# Mutating a nanobody against a Psychrosphaera HPt domain-containing protein

Target, the HPt domain-containing protein from Psychrosphaera: MKSTKFIDISELEDIFGEMDNSETCETVESLQADFILKLSVLTNCVEQNDISTFKLNAHSLKSNCCYLGATELNQNSYQLELTTSFKDDNFSSNWATFKNTFDSTMSEIQETIEQLK

Starting nanobody, numbered sequentially along the chain: QVQLQESGGGLVQAGGSLRLSCAASGSRLKLYNMGWYRQAPGKQRELVAHSSFLEDPKYADSVKGRFTISRDNAKNTVYLQMNSLKPEDTAVYYCNAKRLFAPSGSGDYWGQGTQVTVSS

Computed backbone of the complex, before any changes:
């Protein structure tokens, strides 16, 4: 059975030290909101052919994945950061993979928030 | 809500040192990006030092090698060690705390500032 673990919130204590449930929940909720915003910005950049802004936001998302141990989404975001044209066959594949991983990661983030509450 | 209080400012001779402190209450600073800013009369506030979590601290070019930002999470305090001070460093120094991952314009807190005056 494949693990469904897309995040590892024990990373928060590795980075910030001891955390109580309230601090953890607030931090995970803040990252959830950041990820949602980043997807919106990335999607708009594809529509507007704005590669420069796309790469900056992919880089930011890649970095923020580290706080949640979101290794697959981190790797997918790195591939998006390397984009030089939205018309490349490689981009189309990378974008689809990213969105699938994004959805799975967000589902696990939401489950985690509900468990902490 | 975070309240920030700077201390450690004062008058010092050129070449001297000061250590600024920024003590926080109301929330733990370990979840905040921290910064020191300064504003001289008639000038815009400028970033002096910035501490984040995934990168090394960043400094303004004019203070690199002379100033060091550091944290003491147990005391909920951030410091700015200022060495080799110059008259150009004269300013009000402000502590800034920005909540990680907060939407733009929220979770951004400032102290009231502490005066640093460096005489020739």
């Amino acid at each position: 059975m494949k693990s469904t673990k897309f995040i590892d919130i024990s990373e928060l204590e590795d980075i910030f030290g001891e955390m109580d449930n309230s601090e953890t929940c607030e931090t995970v909720e803040s990252l959830q909101a950041d990820f949602i915003l980043k997807l919106s910005v990335l999607t708009n950049c594809v529509e507007q052919n704005d590669i420069s802004t796309f790469k900056l936001n992919a880089h930011s998302l890649k970095s923020n994945c580290c706080y949640l141990g979101a290794t697959e989404l981190n790797q997918n975001s790195y591939q998006l950061e390397l984009t030089t044209s939205f018309k490349d066959d490689n981009f189309s594949s990378n974008w689809a993979t990213f969105k699938n991983t994004f959805d799975s990661t967000m589902s696990e983030i939401q489950e985690t928030i509900e468990q902490l509450k | 809500q975070v309240q920030l209080q700077e201390s450690g400012g004062g008058l010092v001779q050129a070449g001297g040192s000061l250590r600024l402190s920024c003590a926080a209450s109301g929330s733990r600073l370990k979840l905040y990006n921290m910064g020191w800013y300064r504003q001289a009369p008639g000038k815009q506030r400028e970033l002096v030092a910035h501490s984040s979590f995934l990168e090394d601290p960043k400094y303004a070019d004019s203070v690199k090698g002379r100033f060091t930002i550091s944290r003491d999470n147990a005391k909920n305090t951030v410091y700015l060690q200022m060495n080799s001070l110059k008259p150009e460093d004269t300013a009000v120094y402000y502590c800034n705390a920005k909540r990680l991952f907060a939407p733009s314009g929220s979770g951004d807190y400032w102290g009231q500032g502490t005066q640093v005056t460096v005489s020739s």

All structures and effects here come from computer prediction, and none has been measured.

1. The first round is L54I/L100Y. The binder's Leu54 (CDR2) rests against target Tyr67, and its Leu100 (CDR3) against target Phe16. The variant looks like a worse binder in the prediction than its parent, the starting design. Both new residues keep those partners, but binder Leu31 loses target Phe16 and binder Phe53 loses target Ile15. Disturbed hydrophobic packing may outweigh the contacts gained with target Glu23 and Glu26.

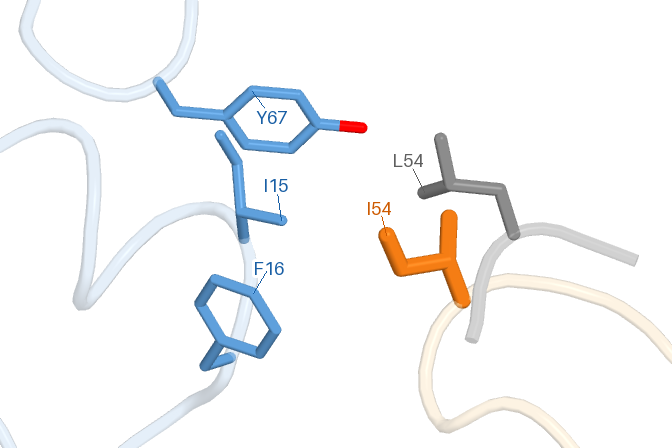
L54I near target Ile15, Phe16 and Tyr67, with the old binder overlaid on the new pose (old side chain gray, new one orange, target residues blue). Only one of the repeated predictions is pictured each time, with dashes for its possible hydrogen bonds; the description keeps to bonds found in a majority of the models.

2. L29I/D108N changes a CDR1 and a CDR3 residue, neither in steady contact with the target. Predicted recognition is about equal to the parent's. The replacements make no steady contact either, which probably explains it, and the parent stays.

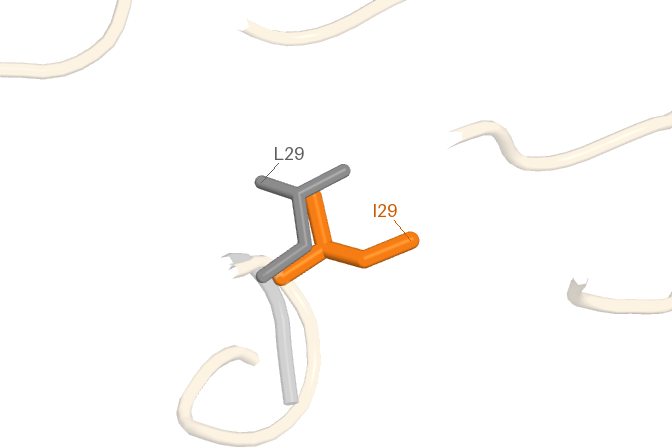
L29I, with no target residue near enough to draw.

3. In K30S/R99K, the binder's Lys30 (CDR1) starts out hydrogen-bonded to the target's Glu18 backbone and salt-bridged to Glu23, while its Arg99 (CDR3) pairs with target Glu26. The mutations are predicted to worsen binding greatly. The variant cannot be placed reliably, so its contacts are unknown. Serine lacks lysine's reach and charge, but either mutation could be responsible.

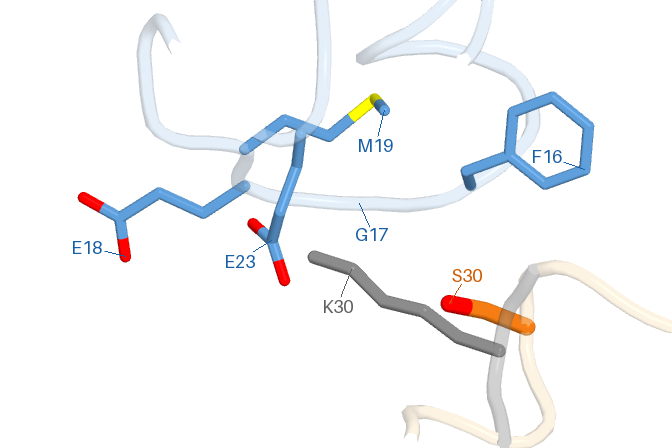
K30S near target Phe16, Gly17, Glu18, Met19 and Glu23.

4. L29I/L54Q alters the binder's non-contacting Leu29 and its Leu54, which lies against target Tyr67. This variant is expected to bind more strongly and becomes the parent. Gln54 hydrogen-bonds to Tyr67, whose hydroxyl suits a polar partner. Binder Arg28 gains a salt bridge to target Glu18, and binder Lys30 trades its Glu23 bridge for a hydrogen bond to the target's Phe16 backbone. Round 2 makes Gln54 the likelier contributor, though it is not tested alone.

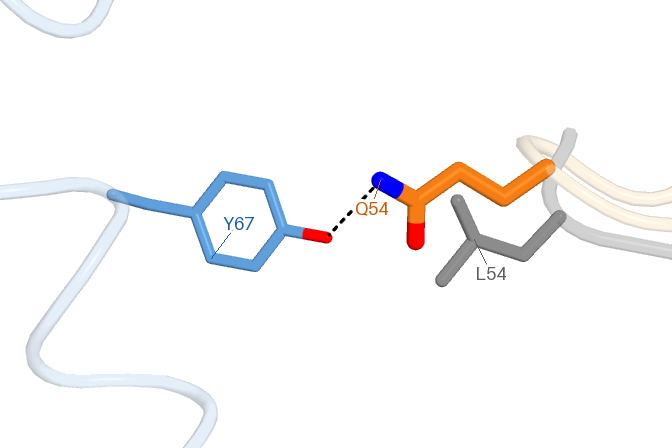
L54Q beside target Tyr67, with the old binder overlaid on the new pose.

5. Next is R28L/K30R in CDR1. The binder's Arg28 bridges to target Glu18 and Glu23 and bonds to the Glu18 backbone, while Lys30 bonds to the target backbone at Phe16 and Glu18. The parent is predicted to remain by far the better binder. Leu28 merely leans on Glu23, and Arg30 keeps only the Phe16 bond. Leaving this acidic patch without its charge pairing is a plausible cause.

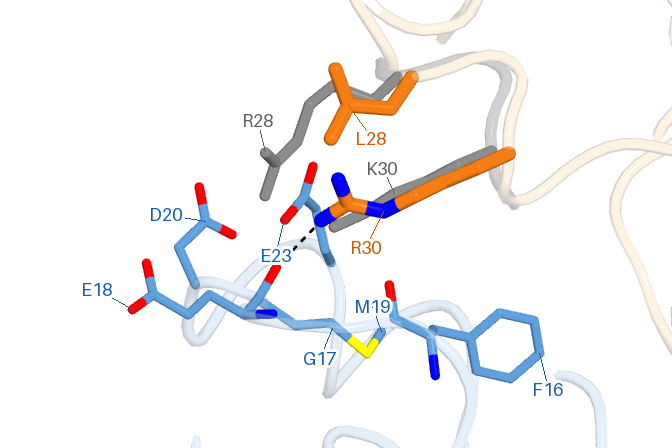
R28L/K30R near target Phe16 through Asp20 and Glu23.

6. R28G/K30R replaces the same binder residues, with the same starting contacts to target Phe16, Glu18 and Glu23. Once it is made, the modelled grip is tighter, and this becomes the parent. The Gly28 backbone hydrogen-bonds to Glu23, while Arg30 bonds to the Phe16 and Glu18 backbones and salt-bridges to Glu23. Only position 28 differs from round 5, so glycine clearly beats leucine here, perhaps by letting the loop settle where arginine can reach all its partners.

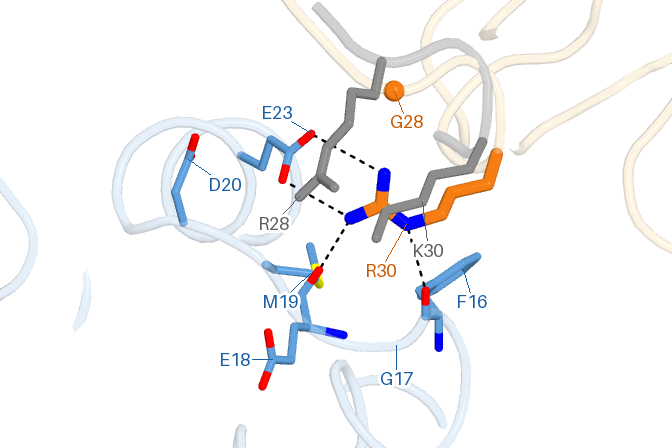
R28G/K30R near target Phe16 through Asp20 and Glu23.

7. In S27T/P103G, the binder's Ser27 (CDR1) only grazes target Glu23, and its Pro103 (CDR3) sits against target Ala33. The variant looks like a much worse binder in the model. The new Thr27 hydrogen-bonds to target Glu26, but Gly103 hardly reaches the helix. Binder Gly28 loses its Glu23 bond, and binder Leu31 shifts from target Phe16 and Met19 to Glu26 and Thr27. A displaced CDR1 or a floppier CDR3 could be the cost.

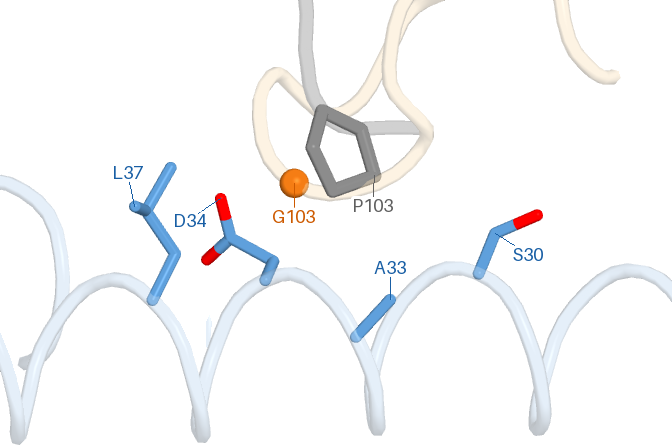
P103G near target Ser30, Ala33, Asp34 and Leu37.

8. M34P/S52A changes the binder's Met34 (CDR1) and Ser52 (CDR2), neither of which steadily touches the target. Predicted recognition improves, and both mutations are carried into the new parent. Pro34 and Ala52 stay off the target too, so contacts do not explain the gain. An effect on loop shape is possible.

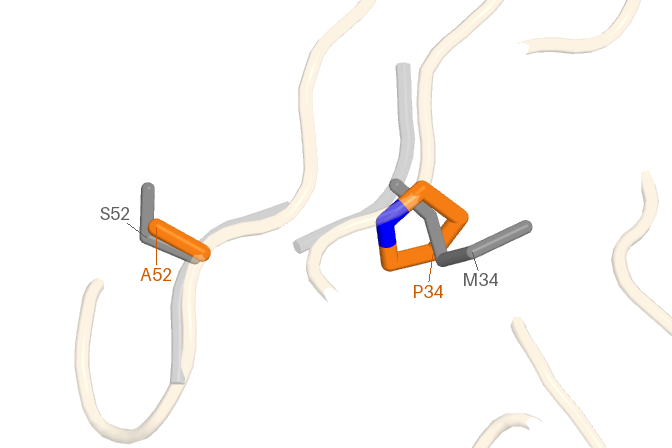
M34P/S52A, with no target residue near enough to draw.

9. Consider G28K/R30K. The binder's Gly28 bonds through its backbone to target Glu23, and Arg30 holds Glu23 and the Phe16 and Glu18 backbones. The pair is predicted to worsen binding sharply. Lys28 takes over the Glu23 salt bridge and bonds to the Glu18 backbone, while Lys30 keeps the backbone bonds. Binder Gln1 loses target Glu26 as binder Ser27 and Tyr32 pick it up. With so many polar contacts remaining, geometry seems to matter more than added charge.

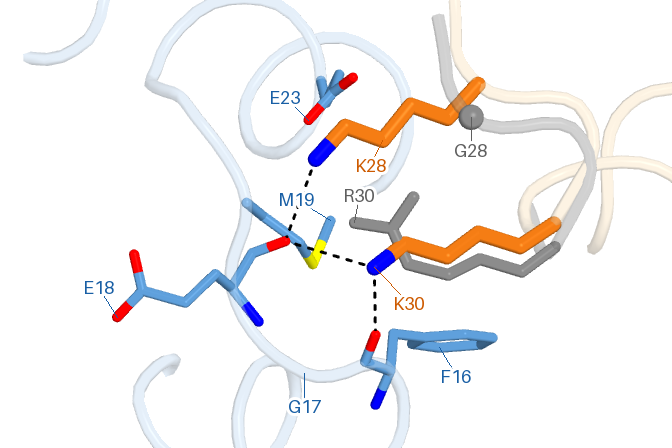
G28K/R30K near target Phe16 through Met19 and Glu23.

10. F101Y/P103I is in CDR3. The binder's Phe101 nestles among target Phe16, Thr27, Ser30, Leu31 and Tyr67, and Pro103 meets target Ala33. Expected binding is far weaker than the parent's, and no dependable complex emerges. A hydroxyl may fit poorly in that largely nonpolar site, or the loop may need its proline.

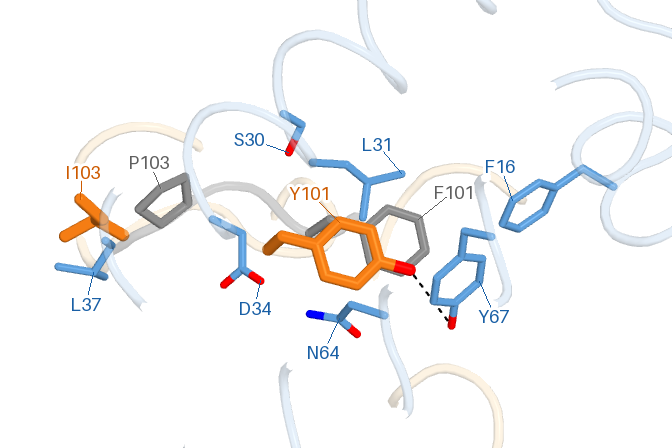
F101Y/P103I near target Phe16, Ser30, Leu31, Asp34, Leu37, Asn64 and Tyr67.

11. F101Y/A102K changes the same Phe101 along with binder Ala102, which just brushes target Ser30. The parent is predicted to be much the better binder, and the variant's placement is again uncertain. The shared tyrosine is the natural suspect, although it has a companion mutation both times.

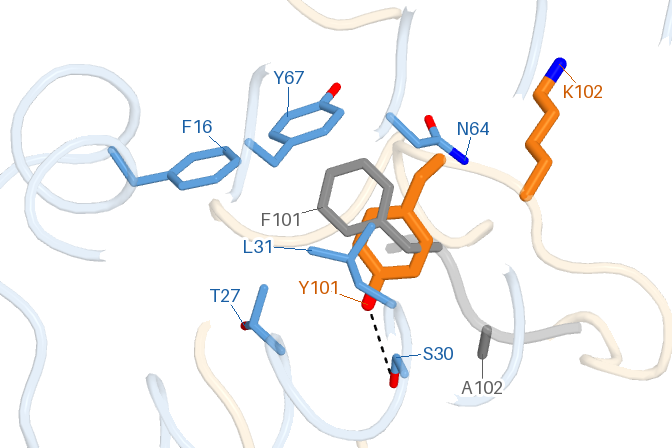
F101Y/A102K near target Phe16, Thr27, Ser30, Leu31, Asn64 and Tyr67.

12. R30K/K58T swaps the binder's Arg30, partner of target Glu23 and the Phe16 and Glu18 backbones, and its non-contacting Lys58 (CDR2). The modelled grip is looser than the parent's. Lys30 retains the backbone bonds but drops the salt bridge, and Thr58 has no steady contact. Arginine's broad guanidinium group probably serves all these partners at once more easily than lysine's amine does.

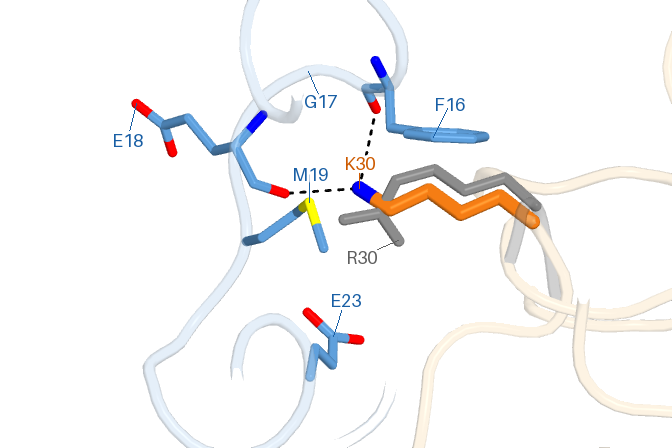
R30K near target Phe16 through Met19 and Glu23.

13. R30K/P34M replaces Arg30, with those same contacts, and returns the binder's non-contacting Pro34 to methionine. This looks like a far worse binder in the prediction. Lys30 again lacks the Glu23 bridge, and binder Arg99 no longer lies against target Glu26. The drop is larger than in round 12, hinting that Pro34 helps indirectly.

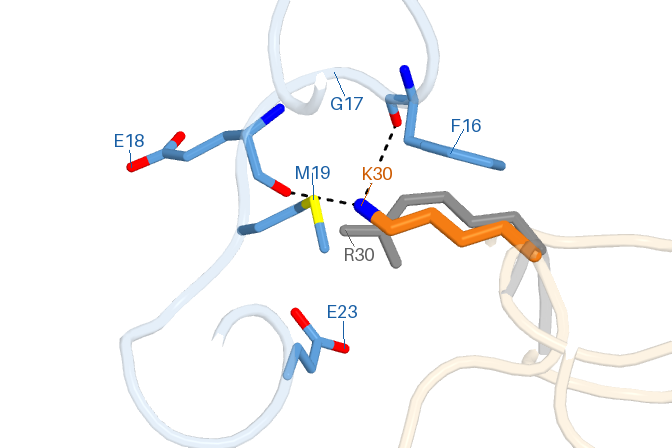
R30K beside target Phe16, Gly17, Glu18, Met19 and Glu23.

14. G28T/R30K changes both binder residues that hold target Glu23, Gly28 by its backbone and Arg30 by its charge. Computed recognition is much poorer than the parent's. Thr28 only rests on Glu23, and Lys30 keeps just the backbone bonds. Binder Phe101 loses target Phe16 and gains Asn64, and binder Pro103 leaves target Ala33, suggesting that the changes in CDR1 also unseat CDR3.

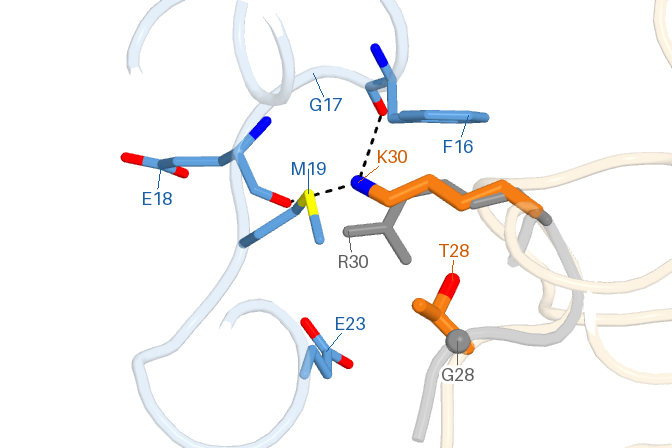
G28T/R30K near target Phe16 through Met19 and Glu23.

15. Consider R30M/A102M, which replaces the binder's Arg30, bonded to target Phe16, Glu18 and Glu23, and Ala102, at the edge of target Ser30. Binding is predicted to worsen greatly. Met30 lies against Phe16 and Met102 against target Ser30. Methionine has length but neither charge nor a side-chain hydrogen-bond donor, and the added packing apparently cannot replace arginine's polar bonds.

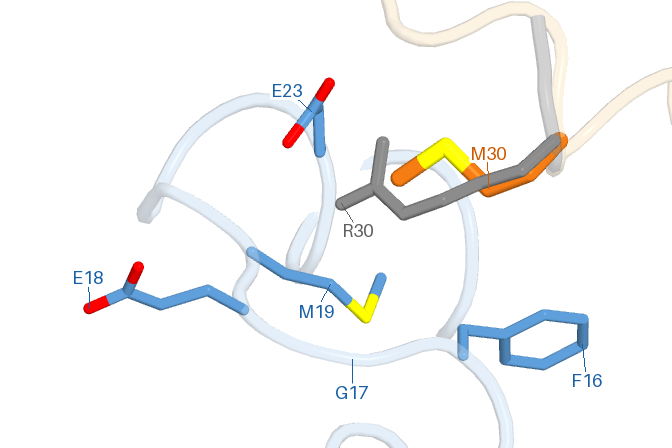
R30M near target Phe16 through Met19 and Glu23.

16. R30Y/A102S starts from the same binder residues and contacts. Binding is expected to be far weaker than the parent's. Tyr30 contacts target Phe16, Met19 and Glu23 and hydrogen-bonds to Glu23, while Ser102 still only skims target Ser30. The backbone bonds and salt bridge are gone, and binder Leu31 loses target Phe16, so a neutral ring seems a poor substitute.

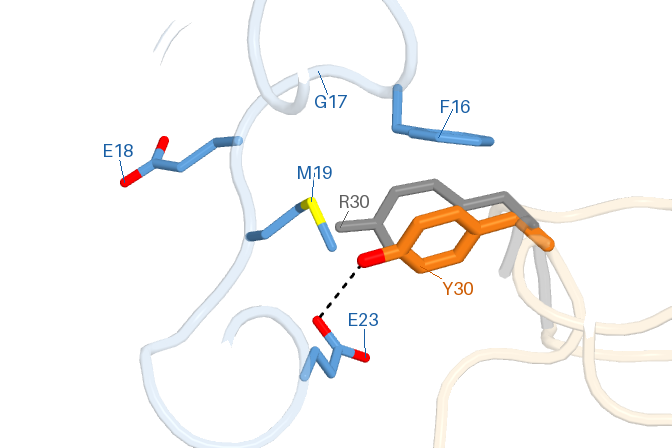
R30Y near target Phe16 through Met19 and Glu23.

17. In S27D/R99Q, the binder's Ser27 lightly touches target Glu23 and Glu26, while its Arg99 lies along Glu26 and hydrogen-bonds to target Ser30. The parent is predicted to bind far better, and the variant has no trustworthy pose. Adding a negative charge and removing a positive one beside these glutamates probably makes the electrostatics unfavorable.

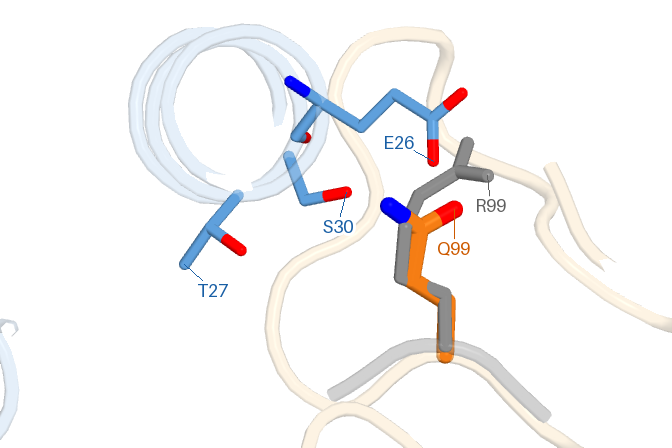
R99Q near target Glu26, Thr27 and Ser30, with the variant overlaid on the parent's pose.

18. L31W/L100W enlarges the binder's Leu31, which touches target Phe16, Met19 and Glu23, and its Leu100, which also touches Phe16. The grip is predicted to be much looser, and the model cannot settle on a binding position. Two tryptophans may be too bulky for the space around Phe16.

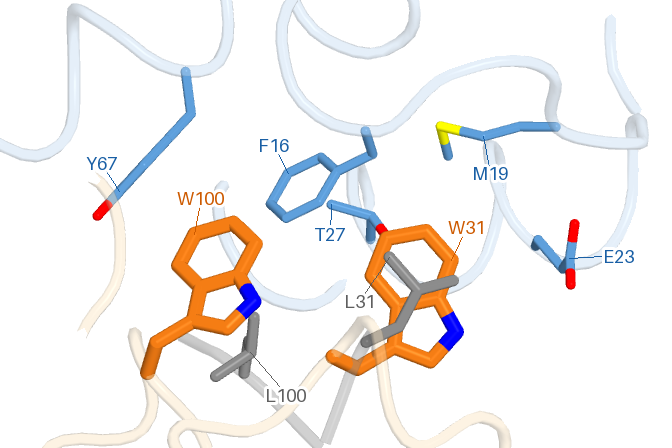
L31W/L100W near target Phe16, Met19, Glu23, Thr27 and Tyr67.

The best design is the one from round 8, carrying R28G/L29I/K30R/M34P/S52A/L54Q. It is predicted to bind far better than the start, with a confidently modelled interface.

Final sequence: QVQLQESGGGLVQAGGSLRLSCAASGSGIRLYNPGWYRQAPGKQRELVAHSAFQEDPKYADSVKGRFTISRDNAKNTVYLQMNSLKPEDTAVYYCNAKRLFAPSGSGDYWGQGTQVTVSS

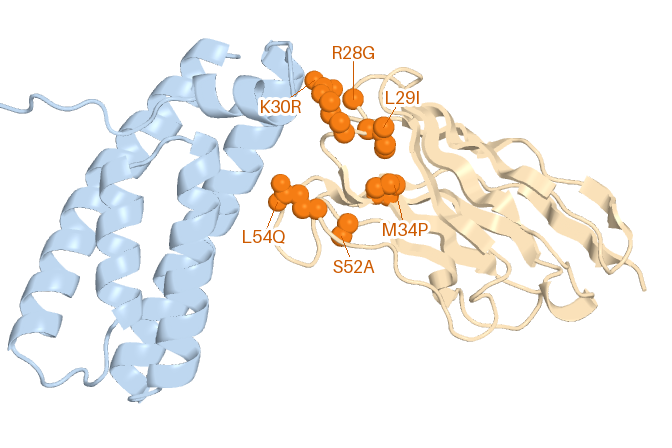
The whole final complex, with the target pale blue, the binder pale orange and side chains that differ from the start as orange spheres.

For this target, the predictions favor a snug hydrophobic cluster around its Phe16, supplied by the binder's Leu31, Phe53, Leu100 and Phe101, with Phe101 also reaching target Thr27, Ser30, Leu31 and Tyr67. Beside that cluster, they favor arginine at binder position 30 to join the target's Phe16 and Glu18 backbones to Glu23, paired with glycine at 28. Binder Arg99 covers target Glu26 and Ser30, binder Gln1 adds a backbone bond to Glu26, and binder Pro103 meets target Ala33.

Gln54, Pro34 and Ala52 are worth keeping in the binder, though none is tested alone and none makes a steady contact in the final model. The predictions disfavor replacing Arg30, Arg99 or Pro103, adding a side chain at 28, putting larger aromatics at 31, 100 or 101, and bringing negative charge near the target's glutamates. Since the mutations come in pairs, most of these individual preferences remain inferences.